Mutations in an antibody Fv directed at a Bacillaceae lipoyl-binding domain

The site on this lipoyl-binding domain-containing protein from Bacillaceae mixes acidic side chains with nonpolar ones across its strands and loops. A binder has to cover the oily surface while compensating any carboxylates it shields from water. All structures and outcomes here are computed, and none has been checked by experiment.

Target sequence: MFEEMITSPYQGIVHEVLISEETRIYEWEPLFLIKDEAGELFPVKMGVSGEIQSLEVEKGDTVIPGMVLAFVKEELVISACD

Starting Fv: VH: QVQLVESGPEMRKPGESLKISCKTSGYTFTSYFIAWVRQLPGKGLQWMGIIYPRYSNARYHPSVQGHVTMSTDSSLTTAYLQWSSLKASDTGIYYCARSDGLLFPSGRSDSWGQGTLVTVSS VL: DIQLTQSPDSLAVSLGERATINCKSSQSFGFSTLRSLFVAWYQHKSGQPPKLLFFWVSKRASGVSDRFSGSGSGTDFTLTIDNLQAEDVALYYCQHFGGRIYNFGQGTKLEIK

Predicted starting complex, target first:
Amino acid sequence: MFEEMITSPYQGIVHEVLISEETRIYEWEPLFLIKDEAGELFPVKMGVSGEIQSLEVEKGDTVIPGMVLAFVKEELVISACD
Amino acid sequence: QVQLVESGPEMRKPGESLKISCKTSGYTFTSYFIAWVRQLPGKGLQWMGIIYPRYSNARYHPSVQGHVTMSTDSSLTTAYLQWSSLKASDTGIYYCARSDGLLFPSGRSDSWGQGTLVTVSS
Amino acid sequence: DIQLTQSPDSLAVSLGERATINCKSSQSFGFSTLRSLFVAWYQHKSGQPPKLLFFWVSKRASGVSDRFSGSGSGTDFTLTIDNLQAEDVALYYCQHFGGRIYNFGQGTKLEIK
């Protein structure tokens, strides 16, 4: 089991949190929507599956590039295994 | 050289308003959070919240939510902390600090103002 | 939100000896060990603003003497001051950055014995 950080690649305001603590996420599903200064919405996605350990932001919080949004315990789901 | 210079000591009566300032220099004001931290008489440091100047977007500790307002003026590179109605229990020293929030691999308040003494008594 | 409890509340240590200050969180920062690493330490001397000593548990801030060290993991964190000097008399605080509320510990007063 590995831990991963979900970080924002964007600067803006958290428009929506699409996940909950202790729930499972799947590869490339939208996790957060970040609203930039122009009002455009950008999804934060991650190429792993696992369980959300904690959320570090809520709707309305400011985020900057590299800021941690959540911690995930990665499941042993090997996308290139076989 | 990063500097945060706070406004001078204030004396007020309960129920009065007050706005104190934190003038910054030596860095890009809109790229860092500003934290406000207070020390009440006989107490330790208390985190009050943070504000991001670019958006003037603040997050408050629950114990001060609704009692204080944080704001910024980017043209003056200045952060503000204000009360619409002071209480005697607000007496203390108020610090501003530059902060990165939960930025990997950081999480710190690395530059601090000298503190503003606020005295509230009848 | 996560509470931090420092121990002891105060201590007196002889010049040249080692001072040890502990900081313990009320919970394990969730199940993430990475989350637990967002801990900082500050020195607060009378009449001065707080000064950052360490961040990310053990990463030394600029201008901080190598007599100071930070360590810990999980819920338990330690600030150690070797070869104690008179200028080290101060209050010391830990702070965490996990969650949305970045609380300080209650502080530890360090004095010369």

Numbering is sequential along each chain. Antibody residues are labelled heavy or light; all others belong to the target.

In round 1, heavy Y55F and L103P together are expected to improve binding. In CDR-H2, phenylalanine lies against Q11, G12, I13, E37 and T62 just as tyrosine does, so the hydroxyl appears dispensable. In CDR-H3, proline gives up leucine's contacts with I64 and G66 and only grazes M67 and V68. These contacts do not explain the gain. The pair is kept as the current lead.

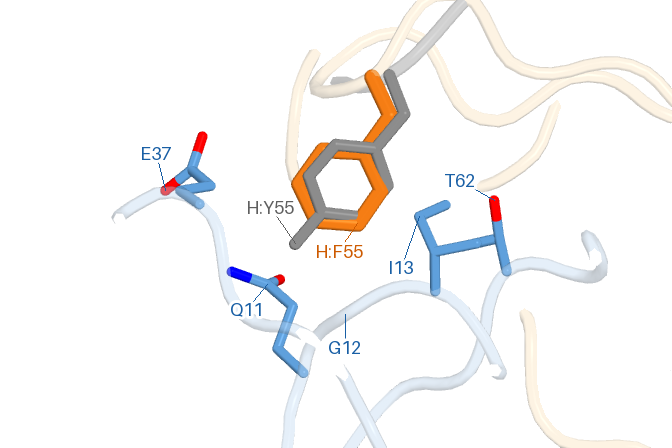
Heavy Y55F beside Q11, G12, I13, E37 and T62, with the old side chain gray, the new one orange and target residues blue. Each close-up shows one of several predicted models, with close polar atoms joined by dashes; only those that persist from model to model count as bonds in the text.

According to the prediction for round 2, heavy R59Y with F104P makes the Fv far worse at holding the target. The variant cannot be placed reliably, and the lead stays. Tyrosine lacks the charge for the CDR-H2 arginine's salt bridge to D61, while proline removes an aromatic ring and constrains CDR-H3. Either could be responsible.

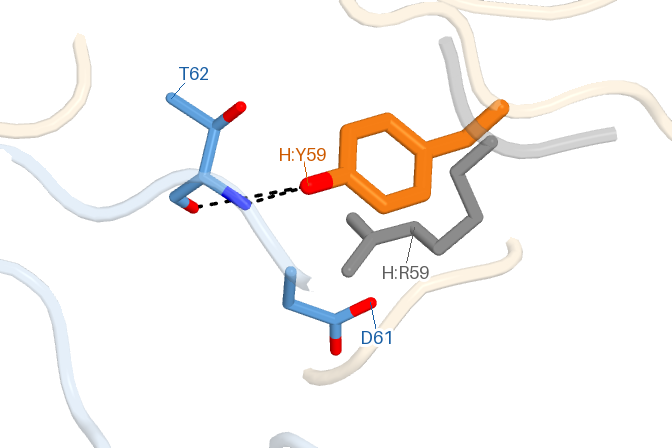
Heavy R59Y near D61 and T62.

Round 3 combines heavy F55N, heavy L102V and light G99R, and the computed call is no real difference. Asparagine trades the ring's broad contact for a hydrogen bond to T62, and the shorter valine scarcely reaches I64. Arginine in CDR-L3 adds a salt bridge to E21. Gains and losses may cancel; none of the three is kept.

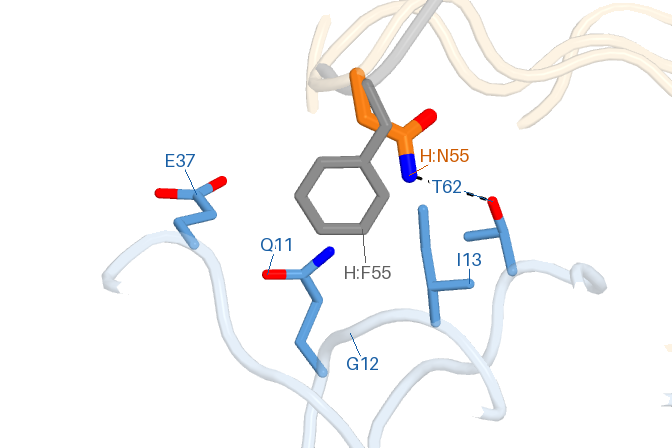
Heavy F55N with Q11, G12, I13, E37 and T62.

Round 4 modifies the Fv through heavy L102Q and light S32W, and predicted affinity holds steady. Leucine's contact with I64 disappears, as do the CDR-L1 serine's hydrogen bond to E3 and its contact with F71. Neither replacement engages the target consistently, suggesting some tolerance at both positions. The lead is unchanged.

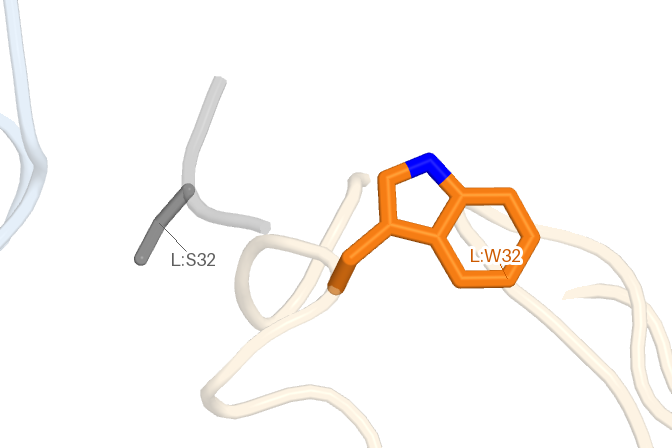
Light S32W, with the old binder laid onto the new pose and no target residue near enough to draw.

In the simulations of round 5, the light G99N variant is predicted to bind about as favorably as the current lead. Like glycine and arginine, asparagine hydrogen-bonds to E56 through its backbone, which probably explains why the side chain matters little. It is not adopted here.

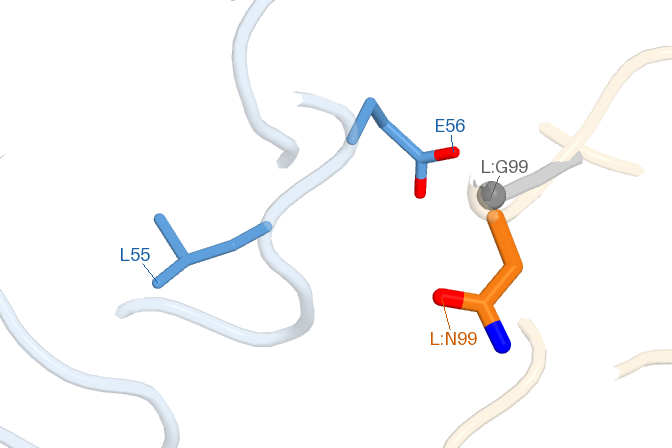
Light G99N beside L55 and E56.

If round 6's heavy F55G and light S32I go ahead, the current lead is predicted to remain the better binder. Glycine loses all the ring's contacts without the hydrogen bond asparagine offered, and neighboring CDR-H2 contacts with Q11, I13 and E37 also lapse. Isoleucine has no hydroxyl to offer E3. Both positions accepted other changes, so the combined losses may be what counts. The pair is dropped.

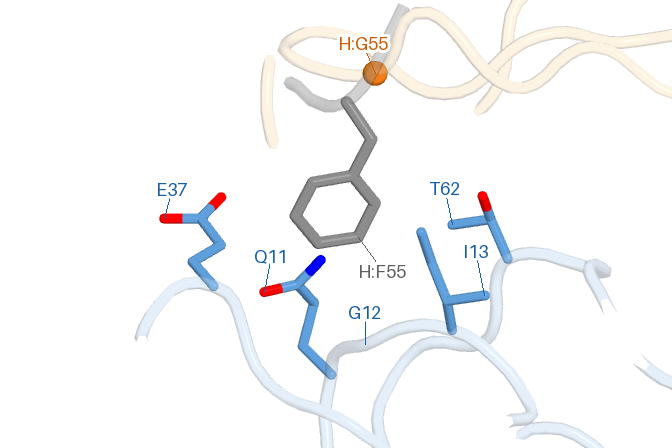
Heavy F55G with Q11, G12, I13, E37 and T62.

In round 7, heavy L102Q, heavy D110P and light G99N are expected to strengthen binding. Glutamine now rests against M67 and V68, and its polar character suits a hydrogen bond to the V68 backbone. Light N99 retains the bond to E56, and light W56 gains contact with M5. Heavy 110 has no lasting target contact before or after, though proline might shape CDR-H3. Since the other two mutations appeared in neutral variants, the benefit may depend on the proline or on the combination. All three enter the lead.

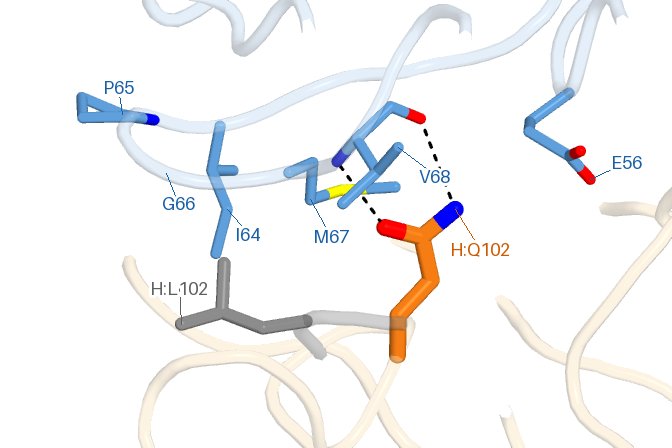
Heavy L102Q among E56, I64, P65, G66, M67 and V68.

According to the prediction for round 8, light T33S leaves the Fv no better or worse at holding the target. Serine preserves both backbone and side-chain hydrogen bonds to E3, so threonine's methyl group seems to add little. The lead retains threonine.

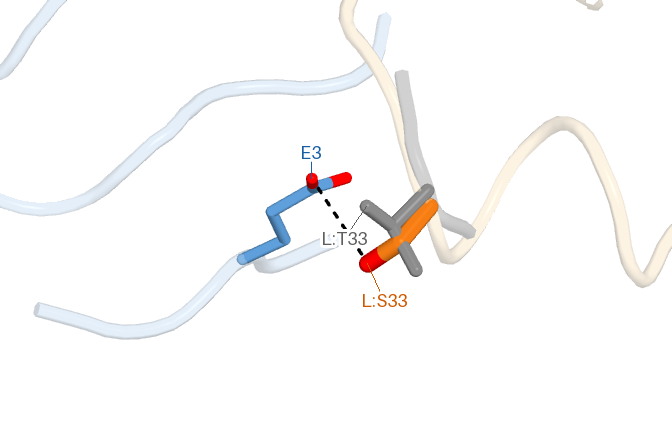
Light T33S next to E3.

Round 9 joins heavy F104V with light S32P and T33S, and the computed call is worse. Valine loses phenylalanine's faint contact with G66 and V68. Both light positions lose their hydrogen bonds to E3. Because T33S alone preserves its bonds, proline, with neither hydroxyl nor backbone NH, plausibly disrupts this part of CDR-L1, although F104V may contribute. The set is discarded.

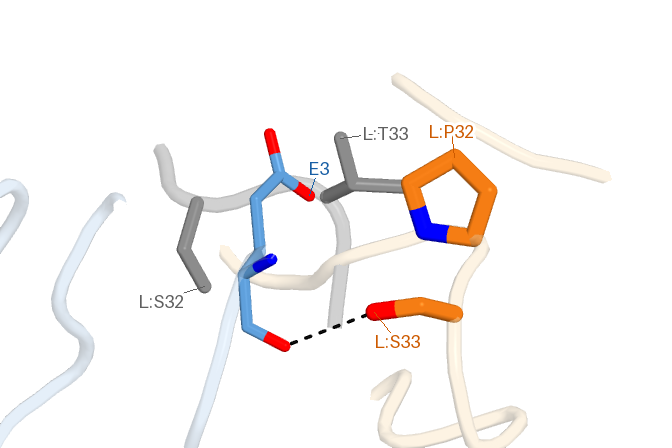
Light S32P and T33S near E3, with the old binder laid onto the new pose.

Round 10 introduces heavy Y52W, heavy R59Y and light S32G, and predicted affinity falls sharply. No dependable arrangement of the complex emerges. In the lead, which stands, heavy Y52 hydrogen-bonds to Q11 and covers T62 and I64, where tryptophan may be too bulky. The side chains pairing with D61 and E3 are also gone, so the cause is uncertain.

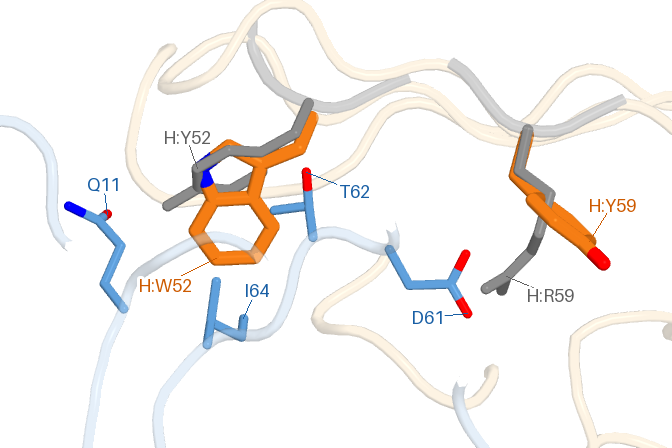
Heavy Y52W and R59Y near Q11, D61, T62 and I64, with the variant laid onto the earlier design's pose.

In the simulations of round 11, the variant with heavy R54K, heavy D100E and light R35N is predicted to bind less favorably than the current lead. Lysine maintains the salt bridge to E37, and glutamate, like aspartate, only brushes I64 and M67. The short, neutral asparagine still meets F71 but loses S54 and the salt bridge to E56, making it the likeliest cause. None is carried forward.

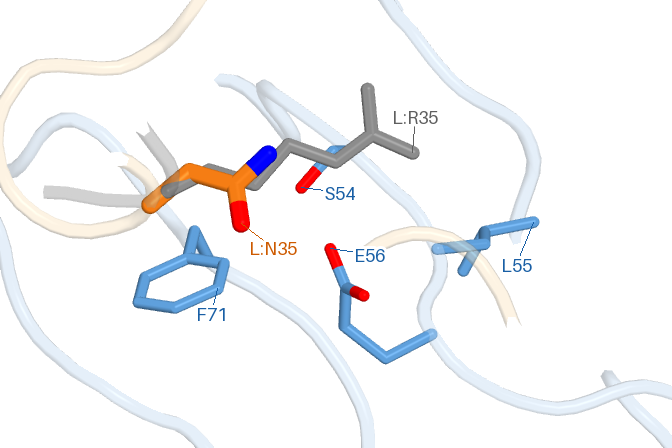
Light R35N with S54, L55, E56 and F71.

If heavy F33Q goes ahead in round 12, the current lead is predicted to be by far the better binder. This CDR-H1 phenylalanine covers T62, I64 and M67. Glutamine offers a hydrogen bond to T62 but abandons the two hydrophobic residues, while heavy N57 loses its own bond to T62. A polar contact appears to be a poor substitute for burying this patch, and phenylalanine stays.

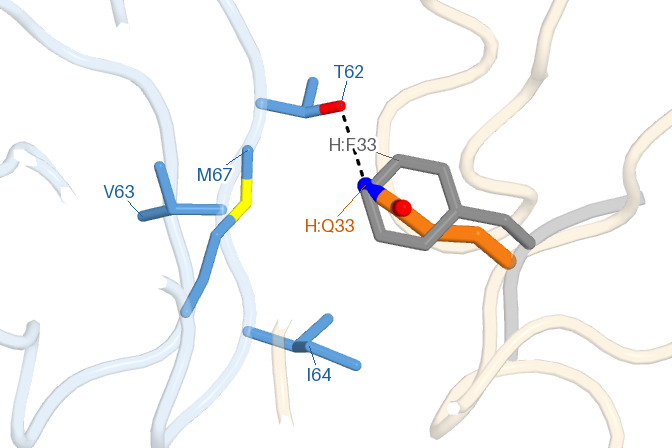
Heavy F33Q beside T62, V63, I64 and M67.

In round 13, heavy S106G is expected to improve binding. Neither residue makes sustained contact with the target, but nearby heavy F104 now settles against I64, G66 and M67. Glycine's backbone freedom may let CDR-H3 bring that ring onto the nonpolar patch. The mutation joins the lead.

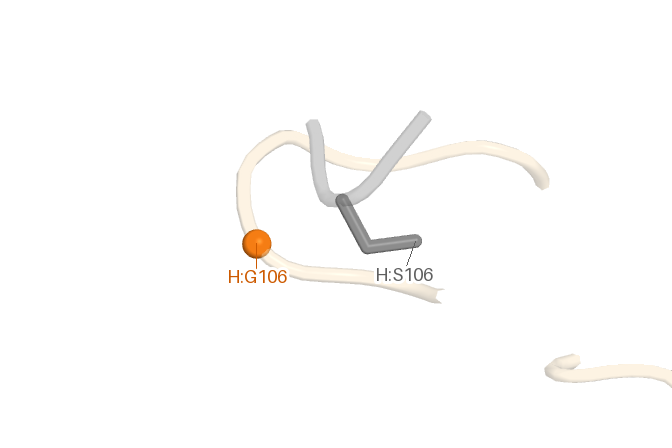
Heavy S106G, with no target residue near enough to draw.

According to the prediction for round 14, heavy R59T with light F38I and R100H makes the Fv much worse at holding the target. Its position on the target is unresolved. In the lead, both arginines pair with D61, light R100 also pairs with E58, and light F38 contacts V68. Threonine and mostly neutral histidine would leave that acidic cluster poorly compensated. The lead stands.

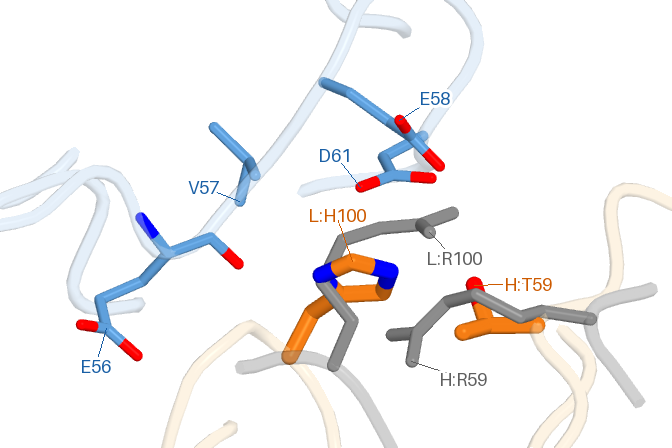
Light R100H and heavy R59T near E56, V57, E58 and D61.

Round 15 tests heavy R54A, heavy R59E and light L34I, and the computed call is far worse. The model finds no convincing placement. Alanine cannot pair with E37, glutamate would likely repel D61, and branched isoleucine may fit differently where leucine meets E3, E4 and F71. These mutations are not kept.

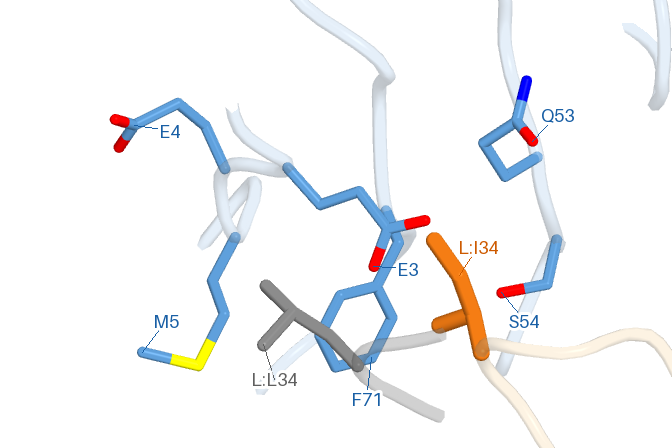
Light L34I among E3, E4, M5, Q53, S54 and F71.

The best design is the lead from round 13, carrying heavy Y55F, L102Q, L103P, S106G and D110P, and light G99N. It is predicted to bind far better than the starting Fv, with a confidently modelled interface.

Final Fv: VH: QVQLVESGPEMRKPGESLKISCKTSGYTFTSYFIAWVRQLPGKGLQWMGIIYPRFSNARYHPSVQGHVTMSTDSSLTTAYLQWSSLKASDTGIYYCARSDGQPFPGGRSPSWGQGTLVTVSS VL: DIQLTQSPDSLAVSLGERATINCKSSQSFGFSTLRSLFVAWYQHKSGQPPKLLFFWVSKRASGVSDRFSGSGSGTDFTLTIDNLQAEDVALYYCQHFGNRIYNFGQGTKLEIK

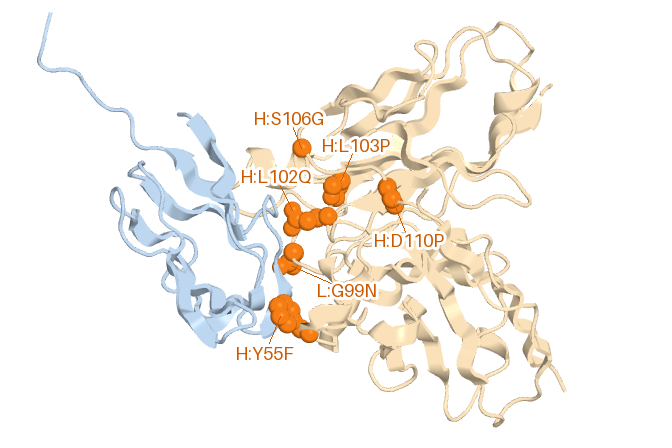
The final complex, with the target pale blue, the binder pale orange and side chains that differ from the start as orange spheres.

The predictions favor nonpolar cover for I64 and M67, supplied by aromatic rings at heavy 33 and 104, with glycine at heavy 106 apparently helping the loop fit. Heavy Y52 and F55 cover the surface around Q11 and T62, and heavy Q102 reaches the V68 backbone. The target's acids favor long, positive side chains: heavy 54 for E37, heavy 59 for D61, light 35 for E56 and light 100 for E58 and D61. E3 is served by backbone and small hydroxyl donors at light 32 to 34, while light 99 tolerates varied side chains.

The clearest change to avoid is polar glutamine at heavy 33. Removing the positive charges or putting proline at light 32 also looks unfavorable, though these changes occur only alongside others. In particular, every variant lacking heavy R59 is predicted to bind far worse.